Scientist: The target is a SnoaL-like domain-containing protein from Pseudomonadota: MPETLERKVERLEALRDIDTLIVDLSRAFDAGPSAQMLRPLFTEDAVFQIDRYGTLSGGETIAQGVAGNADQGFKWTLHYLVSPKVTLDPGHDRAAVDFMLWEVATSASGRAYWIGGRYVAEARKREGNWRFSALELRADLISHYPDGWREKPAALADA

The starting design is a 90-residue minibinder: STNLTKEEGIDVARELQQHFSAVKGGPKYFGLILFFMIDLGQGGATKKDAQEVMSILENSPVVKDVLANPRGRELFKLLKEFLEKRYANQ

This is the structural model for those sequences.
């Protein structure tokens, strides 16, 4: 059955909105981070898993936990969130969202870090707004300058 | 007394982070503990880093709520003892 023009437009709009959601995430991360900018990007029941280092459960907890970096964690960050692949469900209200991370950061103690990884996410459209309902960072590389890469993570080696 | 490996010390810190995140005002310490775990895992964490992290957590307005939970209290003690042993020669 051919897809109607209206459904094609809805699908393309959803894909564009999800691209904007990813851009908004990077900007919220790098804005201090900003709890005010983060909160609307997550559903109330969202989960943010950071590799083996921890989980934040709930949209408000995610916003507060990430924003705590401004005072207690990273002094400065730059997140490149790139190469998204979005798989939209037939109802146009849920999507699998995968994208890549390249990040540079300065820790609270003044050390420079490079972080490379993958985000595996789910987004849901509710009341006309796309938000992350799940976000998982799978870190492939965490390294600090000037030491650089001392050894590859096991996941990057000849797996 | 404790005899934790580095990985076990990171696991203690991770669970303690969950106890901090579970109390009102506590999620703001997520990044401090996260980054410290990263430094421990990469071998970059110094005695000074460990002392600063513990001081911040001990003096936080929320530490009483964390220590009110017996498991939170045990984890805090374990982390402190682990770090003291790890940096005893420095």
């Amino acid at each position: 059955m051919p897809e109607t023009l209206e459904r094609k437009v809805e699908r393309l709009e959803a894909l564009r909105d999800i691209d904007t959601l990813i851009v908004d995430l990077s900007r919220a991360f790098d804005a201090g981070p900003s709890a005010q900018m983060l909160r609307p990007l997550f559903t109330e029941d969202a989960v943010f898993q950071i590799d083996r280092y921890g989980t934040l459960s709930g949209g408000e907890t995610i916003a507060q936990g990430v924003a705590g970096n401004a005072d207690q964690g990273f002094k400065w960050t730059l997140h490149y969130l790139v190469s998204p692949k979005v798989t939209l469900d037939p109802g146009h209200d849920r999507a699998a969202v995968d994208f890549m991370l390249w990040e540079v950061a300065t820790s609270a103690s003044g050390r420079a870090y490079w972080i490379g990884g993958r985000y595996v996410a789910e987004a849901r459209k509710r009341e006309g707004n796309w938000r992350f309902s799940a976000l998982e960072l799978r870190a492939d590389l965490i390294s600090h300058y000037p030491d650089g890469w001392r050894e590859k993570p096991a996941a990057l080696a000849d797996a | 007394s404790t005899n934790l490996t580095k990985e076990e010390g990171i696991d203690v810190a991770r669970e303690l982070q969950q106890h901090f995140s579970a109390v009102k005002g506590g999620p703001k310490y997520f990044g401090l503990i996260l980054f410290f775990m990263i430094d421990l895992g990469q071998g970059g964490a110094t005695k000074k880093d460990a002392q600063e992290v513990m001081s911040i957590l001990e003096n936080s307005p929320v530490v009483k709520d964390v220590l009110a939970n017996p498991r939170g209290r045990e984890l805090f003690k374990l982390l402190k003892e682990f770090l003291e042993k790890r940096y005893a020669n420095q």

Where do they meet?

Colleague: Binder helix 2 lies across target Ile50, Tyr53, Leu56, Phe74 and Ile142. Helix 1 meets target Arg52 through Thr55, while binder Asp39 and Asp49 pair with target Arg111. All structures and outcomes here are computed predictions about the interface, not measurements.

Scientist: Take binder arginine 14 to glutamate and aspartate 39 to methionine. The arginine touches target Arg52 and Tyr53; the aspartate salt-bridges Arg111 and hydrogen-bonds to Tyr113.

Colleague: That design ranks lower than the start, which remains our reference, the best design so far. No reliable pose emerges. Placing an acid near target Arg52 apparently cannot offset removing one from Arg111, though either mutation could be responsible.

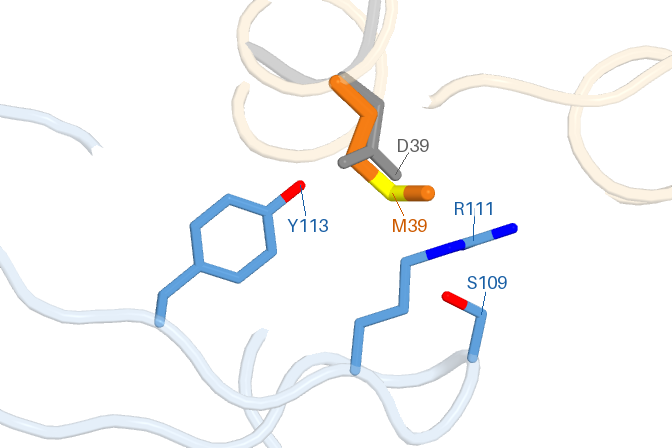
Aspartate 39 to methionine, overlaid on the earlier pose, with the old side chain gray, the new orange, and target Ser109, Arg111 and Tyr113 blue. The close-ups each come from a single predicted structure, whose polar contacts are dashed; a bond that most other predictions lack is treated as absent in the text.

Scientist: What about lysine 28 to alanine? The lysine only grazes target Gln64, Gly68, Asp71 and Gln72.

Colleague: The ranking is about the same, so the reference stays. Alanine also skims the surface, suggesting the long side chain contributes little.

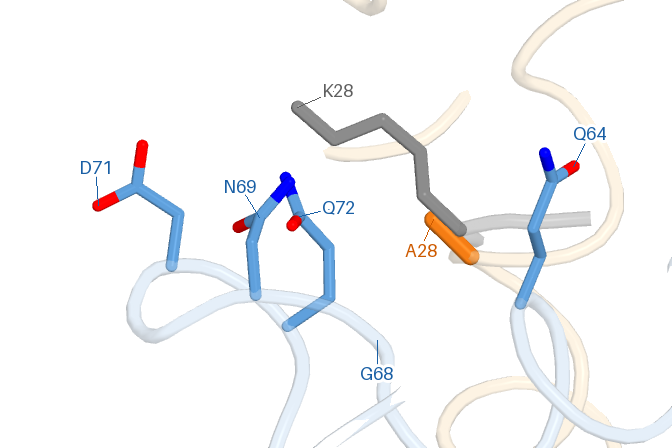
Lysine 28 to alanine, near target Gln64, Gly68 and Gln72.

Scientist: And glycine 41 to aspartate? The glycine has no consistent target contact.

Colleague: It ranks higher and becomes the reference. Aspartate forms a salt bridge with target Arg52, and both hydrogen-bonds to and rests against Tyr53. The gain probably comes from giving an unused position a charge complementary to its neighbor.

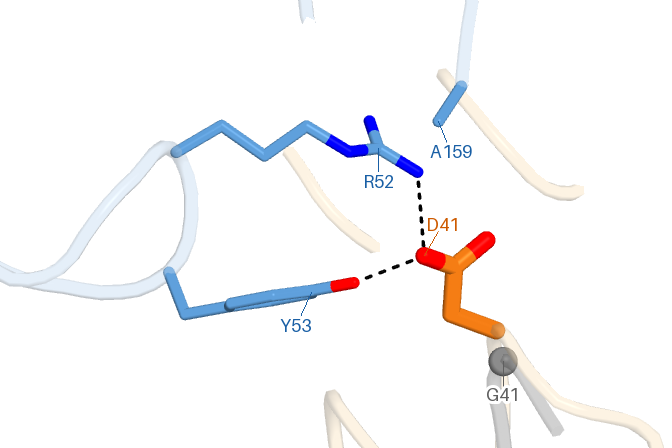
Glycine 41 to aspartate, near target Arg52 and Tyr53.

Scientist: Now arginine 14 to tyrosine with glycine 44 to valine. The arginine hydrogen-bonds to the backbone of target Arg52 and touches Tyr53 and Gly54; the glycine brushes Arg111.

Colleague: This ranks far higher, and both mutations carry forward. The tyrosine lies along target Arg52 through Gly54 and hydrogen-bonds to Thr55. The valine rests against target Arg111 and hydrogen-bonds to it through its own backbone. Added packing and less positive charge beside Arg52 may both help, but their shares are unknown.

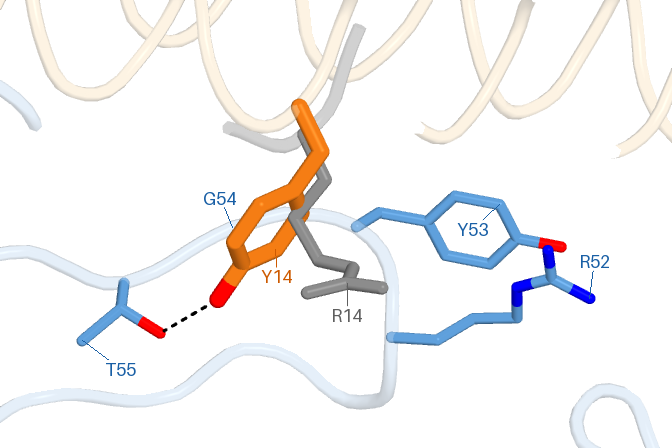
Arginine 14 to tyrosine, near target Arg52, Tyr53, Gly54 and Thr55.

Scientist: How about phenylalanine 30 to threonine with aspartate 49 to glutamate? The ring covers target Ile50, Gly54, Thr55, Leu56 and Gly65, and the aspartate pairs with Arg111.

Colleague: The pair ranks far lower than the reference. Threonine reaches only target Leu56, whereas glutamate keeps the salt bridge and adds a hydrogen bond to Ser109. Lost aromatic packing is therefore the likelier cause.

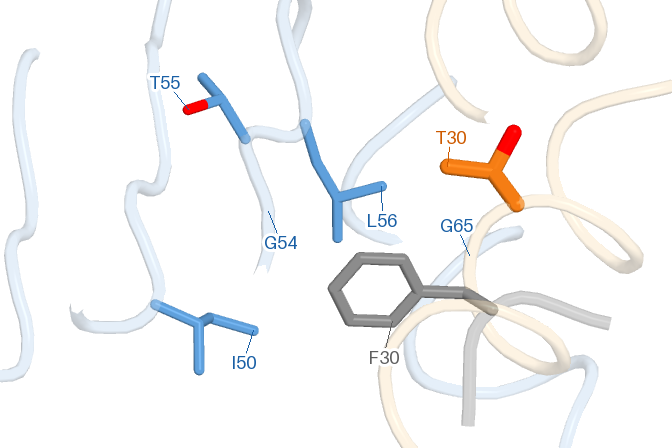
Phenylalanine 30 to threonine, near target Ile50, Leu56 and Gly65.

Scientist: Consider isoleucine 38 to histidine with phenylalanine 82 to tyrosine. The isoleucine sits against target Tyr53 and Ile142; the phenylalanine makes no lasting target contact.

Colleague: That also ranks far lower. Histidine touches target Ile142 and Leu156 but leaves Tyr53, and binder Tyr82 stays off the interface. A polar ring may suit this hydrophobic patch poorly, although the second mutation could matter too.

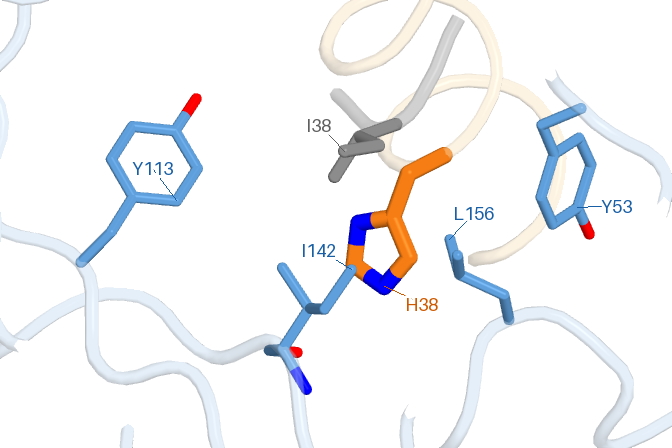
Isoleucine 38 to histidine, near target Tyr53, Ile142 and Leu156.

Scientist: What of isoleucine 38 to phenylalanine, on that same patch, with aspartate 39 to glutamate? In the reference, the aspartate pairs with target Arg111 and hydrogen-bonds to Tyr113 and His144.

Colleague: The result ranks far lower. Phenylalanine meets target Tyr113 and Ile142 but misses Tyr53; glutamate keeps Arg111 and Tyr113 but loses His144. Hydrophobicity and charge are preserved, so the trouble is probably size or shape at one or both positions.

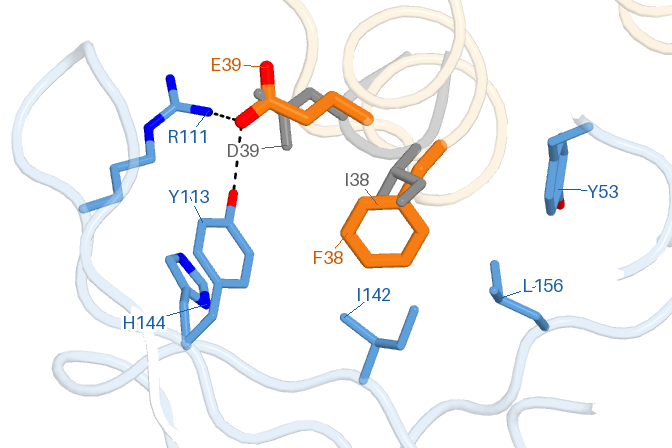
Isoleucine 38 to phenylalanine and aspartate 39 to glutamate, near target Tyr53, Arg111 and Tyr113.

Scientist: And lysine 28 to threonine with leucine 34 to lysine? The old lysine skims target Gln64, Gly68 and Gln72, while the leucine lies against Ile50 and Tyr53.

Colleague: It ranks about level, and neither is kept. Threonine touches target Gly68, and the new lysine retains both of leucine's partners. Its hydrocarbon stem can plausibly stand in for leucine.

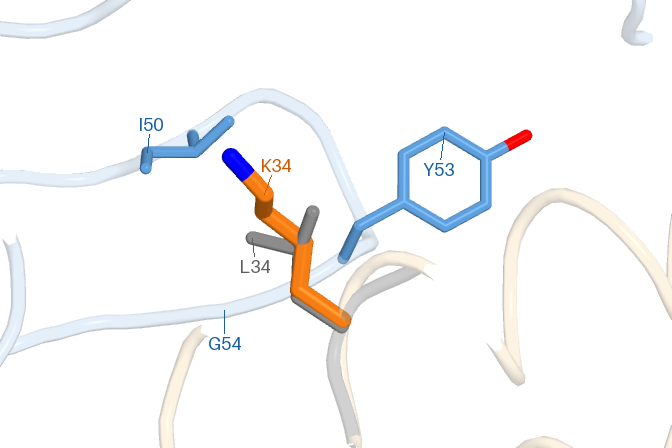
Leucine 34 to lysine, near target Ile50, Tyr53 and Gly54.

Scientist: Take phenylalanine 35 to tyrosine with aspartate 41 to isoleucine. The ring touches target Phe74 and Tyr113; the aspartate engages Arg52 and Tyr53.

Colleague: Together they rank lower. Tyrosine keeps only target Phe74. Isoleucine touches target Tyr53, Leu156 and Ala159, but cannot make the salt bridge or hydrogen bond. That loss fits aspartate's earlier benefit, though the ring's added hydroxyl may also cost something.

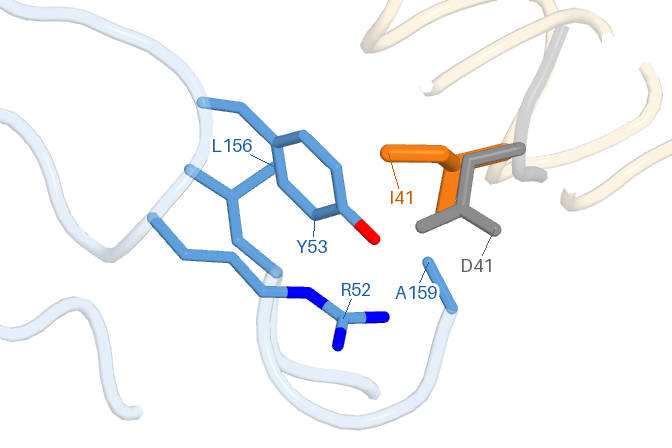
Aspartate 41 to isoleucine, near target Arg52, Tyr53, Leu156 and Ala159.

Scientist: What does aspartate 39 to valine do alone? The aspartate's partners are target Arg111, Tyr113 and His144.

Colleague: The design ranks far lower, and its placement on the target is uncertain. This isolates position 39 as important, presumably because valine offers neither the charge nor the hydrogen-bond acceptors of a carboxylate.

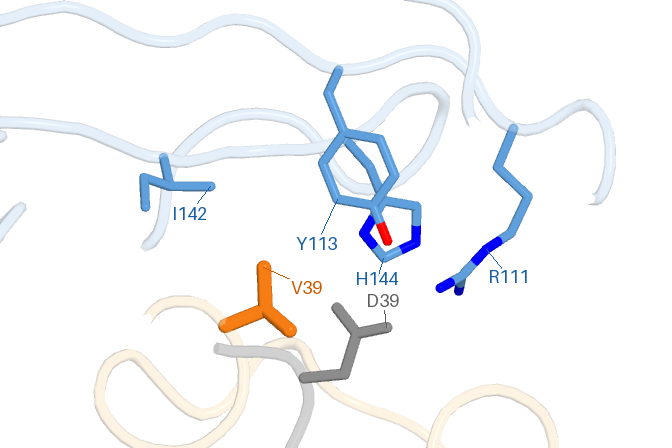
Aspartate 39 to valine, near target Arg111, Tyr113 and His144.

Scientist: Now lysine 28 to threonine with glycine 31 to proline. The lysine grazes target Gln64, Gly68 and Gln72, and the glycine hardly reaches Asn69 and Gln72.

Colleague: This ranks higher, giving a new reference. Threonine touches target Gly68 and hydrogen-bonds to Asn69; proline settles against Gly68, Gly73 and Phe74. Proline may fill spare space and stiffen the early part of the helix. Threonine brings no gain in its other pairing, which points toward proline without proving it.

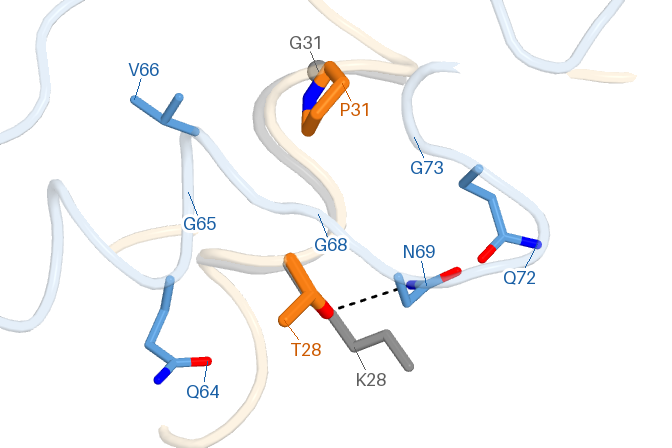
Lysine 28 to threonine and glycine 31 to proline, near target Gly68, Asn69 and Gly73.

Scientist: How about threonine 28 to lysine with isoleucine 38 to valine? The threonine has those contacts with target Gly68 and Asn69; the isoleucine now touches Tyr53, Tyr113 and Ile142.

Colleague: It ranks far lower. Lysine makes only glancing contacts, and valine keeps just target Tyr53. Since position 28 is tolerant elsewhere, valine's shorter reach is the main suspect.

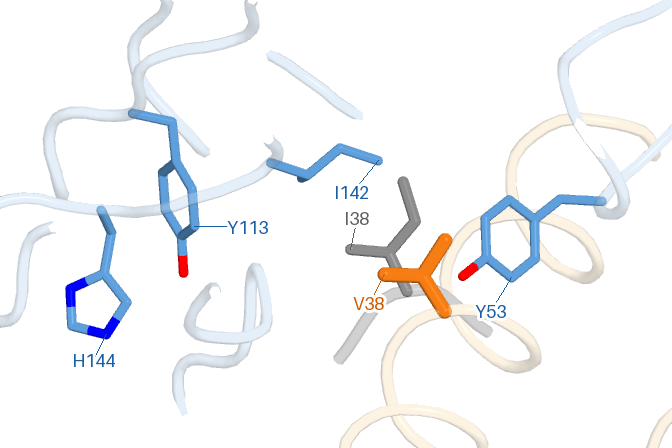
Isoleucine 38 to valine, near target Tyr53, Tyr113 and Ile142.

Scientist: And glutamate 7 to proline with isoleucine 38 to alanine? The glutamate brushes target Arg52, and the isoleucine has the same partners as before.

Colleague: Again the design ranks far lower. Proline has no stable target contact, and alanine scarcely reaches target Tyr53 and Ile142. Lost packing is a likely reason, though proline might also disturb helix 1.

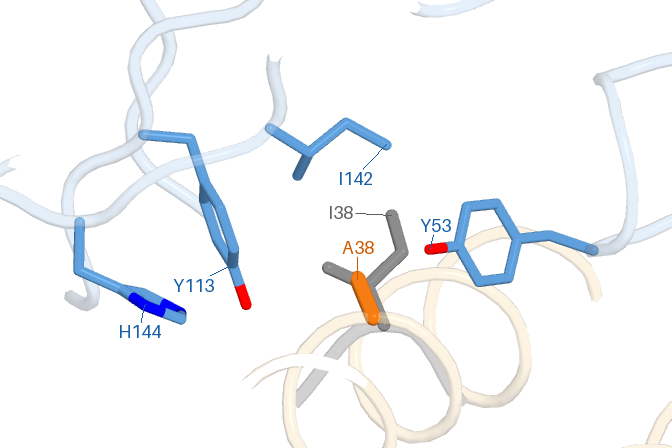
Isoleucine 38 to alanine, near target Tyr53, Tyr113 and Ile142.

Scientist: Consider phenylalanine 30 to serine with valine 44 to histidine. The ring contacts target Ile50, Gly54, Leu56 and Gly65; the valine now rests on His144.

Colleague: This combination ranks far lower, with no dependable pose from which to read contacts. Removing the ring probably hurts, as the design with binder Thr30 suggests, but histidine's part is unresolved.

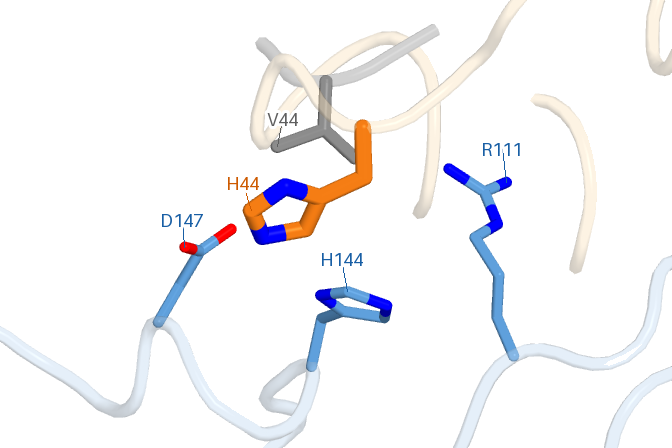
Valine 44 to histidine, near target Arg111, His144 and Asp147.

Scientist: What about threonine 28 to lysine with phenylalanine 35 to valine? The threonine meets target Gly68 and Asn69, and the ring touches Phe74, Ser107 and Tyr113.

Colleague: That ranks higher, and both are kept. Lysine only skims the target, while valine sits against Gly73 and Phe74. Binder Gln17 and Gln18 regain hydrogen bonds to the backbone of target Tyr53 and Thr55. The smaller residue may let the binder settle differently, but those bonds also return in the design with binder Lys28 and Val38, so they cannot alone explain the gain.

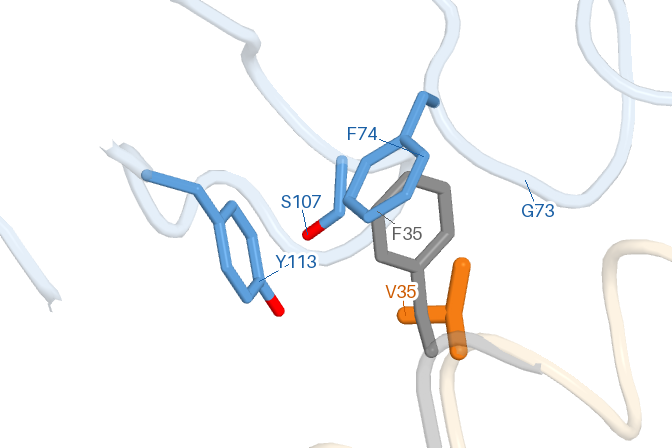
Phenylalanine 35 to valine, near target Gly73, Phe74, Ser107 and Tyr113.

Scientist: Which design is best overall?

Colleague: That last one, which ranks far higher than the start and has a confidently predicted interface. It carries the new binder residues Tyr14, Pro31, Val35, Asp41 and Val44: STNLTKEEGIDVAYELQQHFSAVKGGPKYFPLILVFMIDLDQGVATKKDAQEVMSILENSPVVKDVLANPRGRELFKLLKEFLEKRYANQ

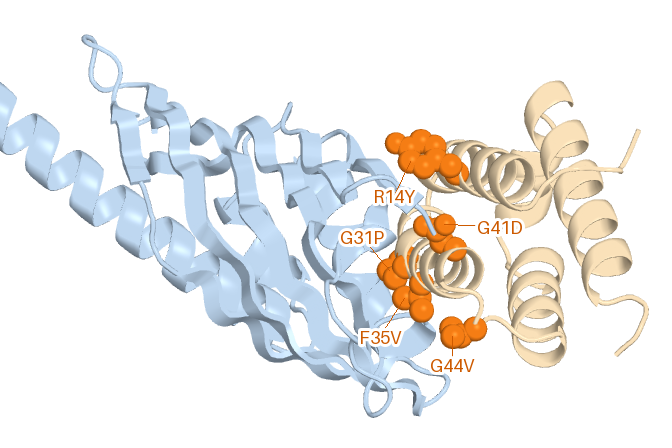
The final complex, with the target pale blue, the binder pale orange, and side chains that differ from the start as orange spheres.

Scientist: So what does this target want from a binder?

Colleague: The predictions favor a closely fitted hydrophobic face on helix 2. Binder Phe30 supplies a ring over target Ile50 and Leu56, and binder Ile38 spans target Tyr53 and Ile142. Beside that face they favor short acids: binder Asp39 for target Arg111 and Tyr113, and binder Asp41 for target Arg52 and Tyr53.

The higher-ranking binders also have tyrosine at 14 and compact nonpolar residues at 31, 35 and 44, although each arrives with another mutation. Positions 28 and 34 appear more forgiving. The predictions argue against small polar residues at 30, hydrophobic replacements for Asp39 or Asp41, and smaller, aromatic or polar substitutes for Ile38.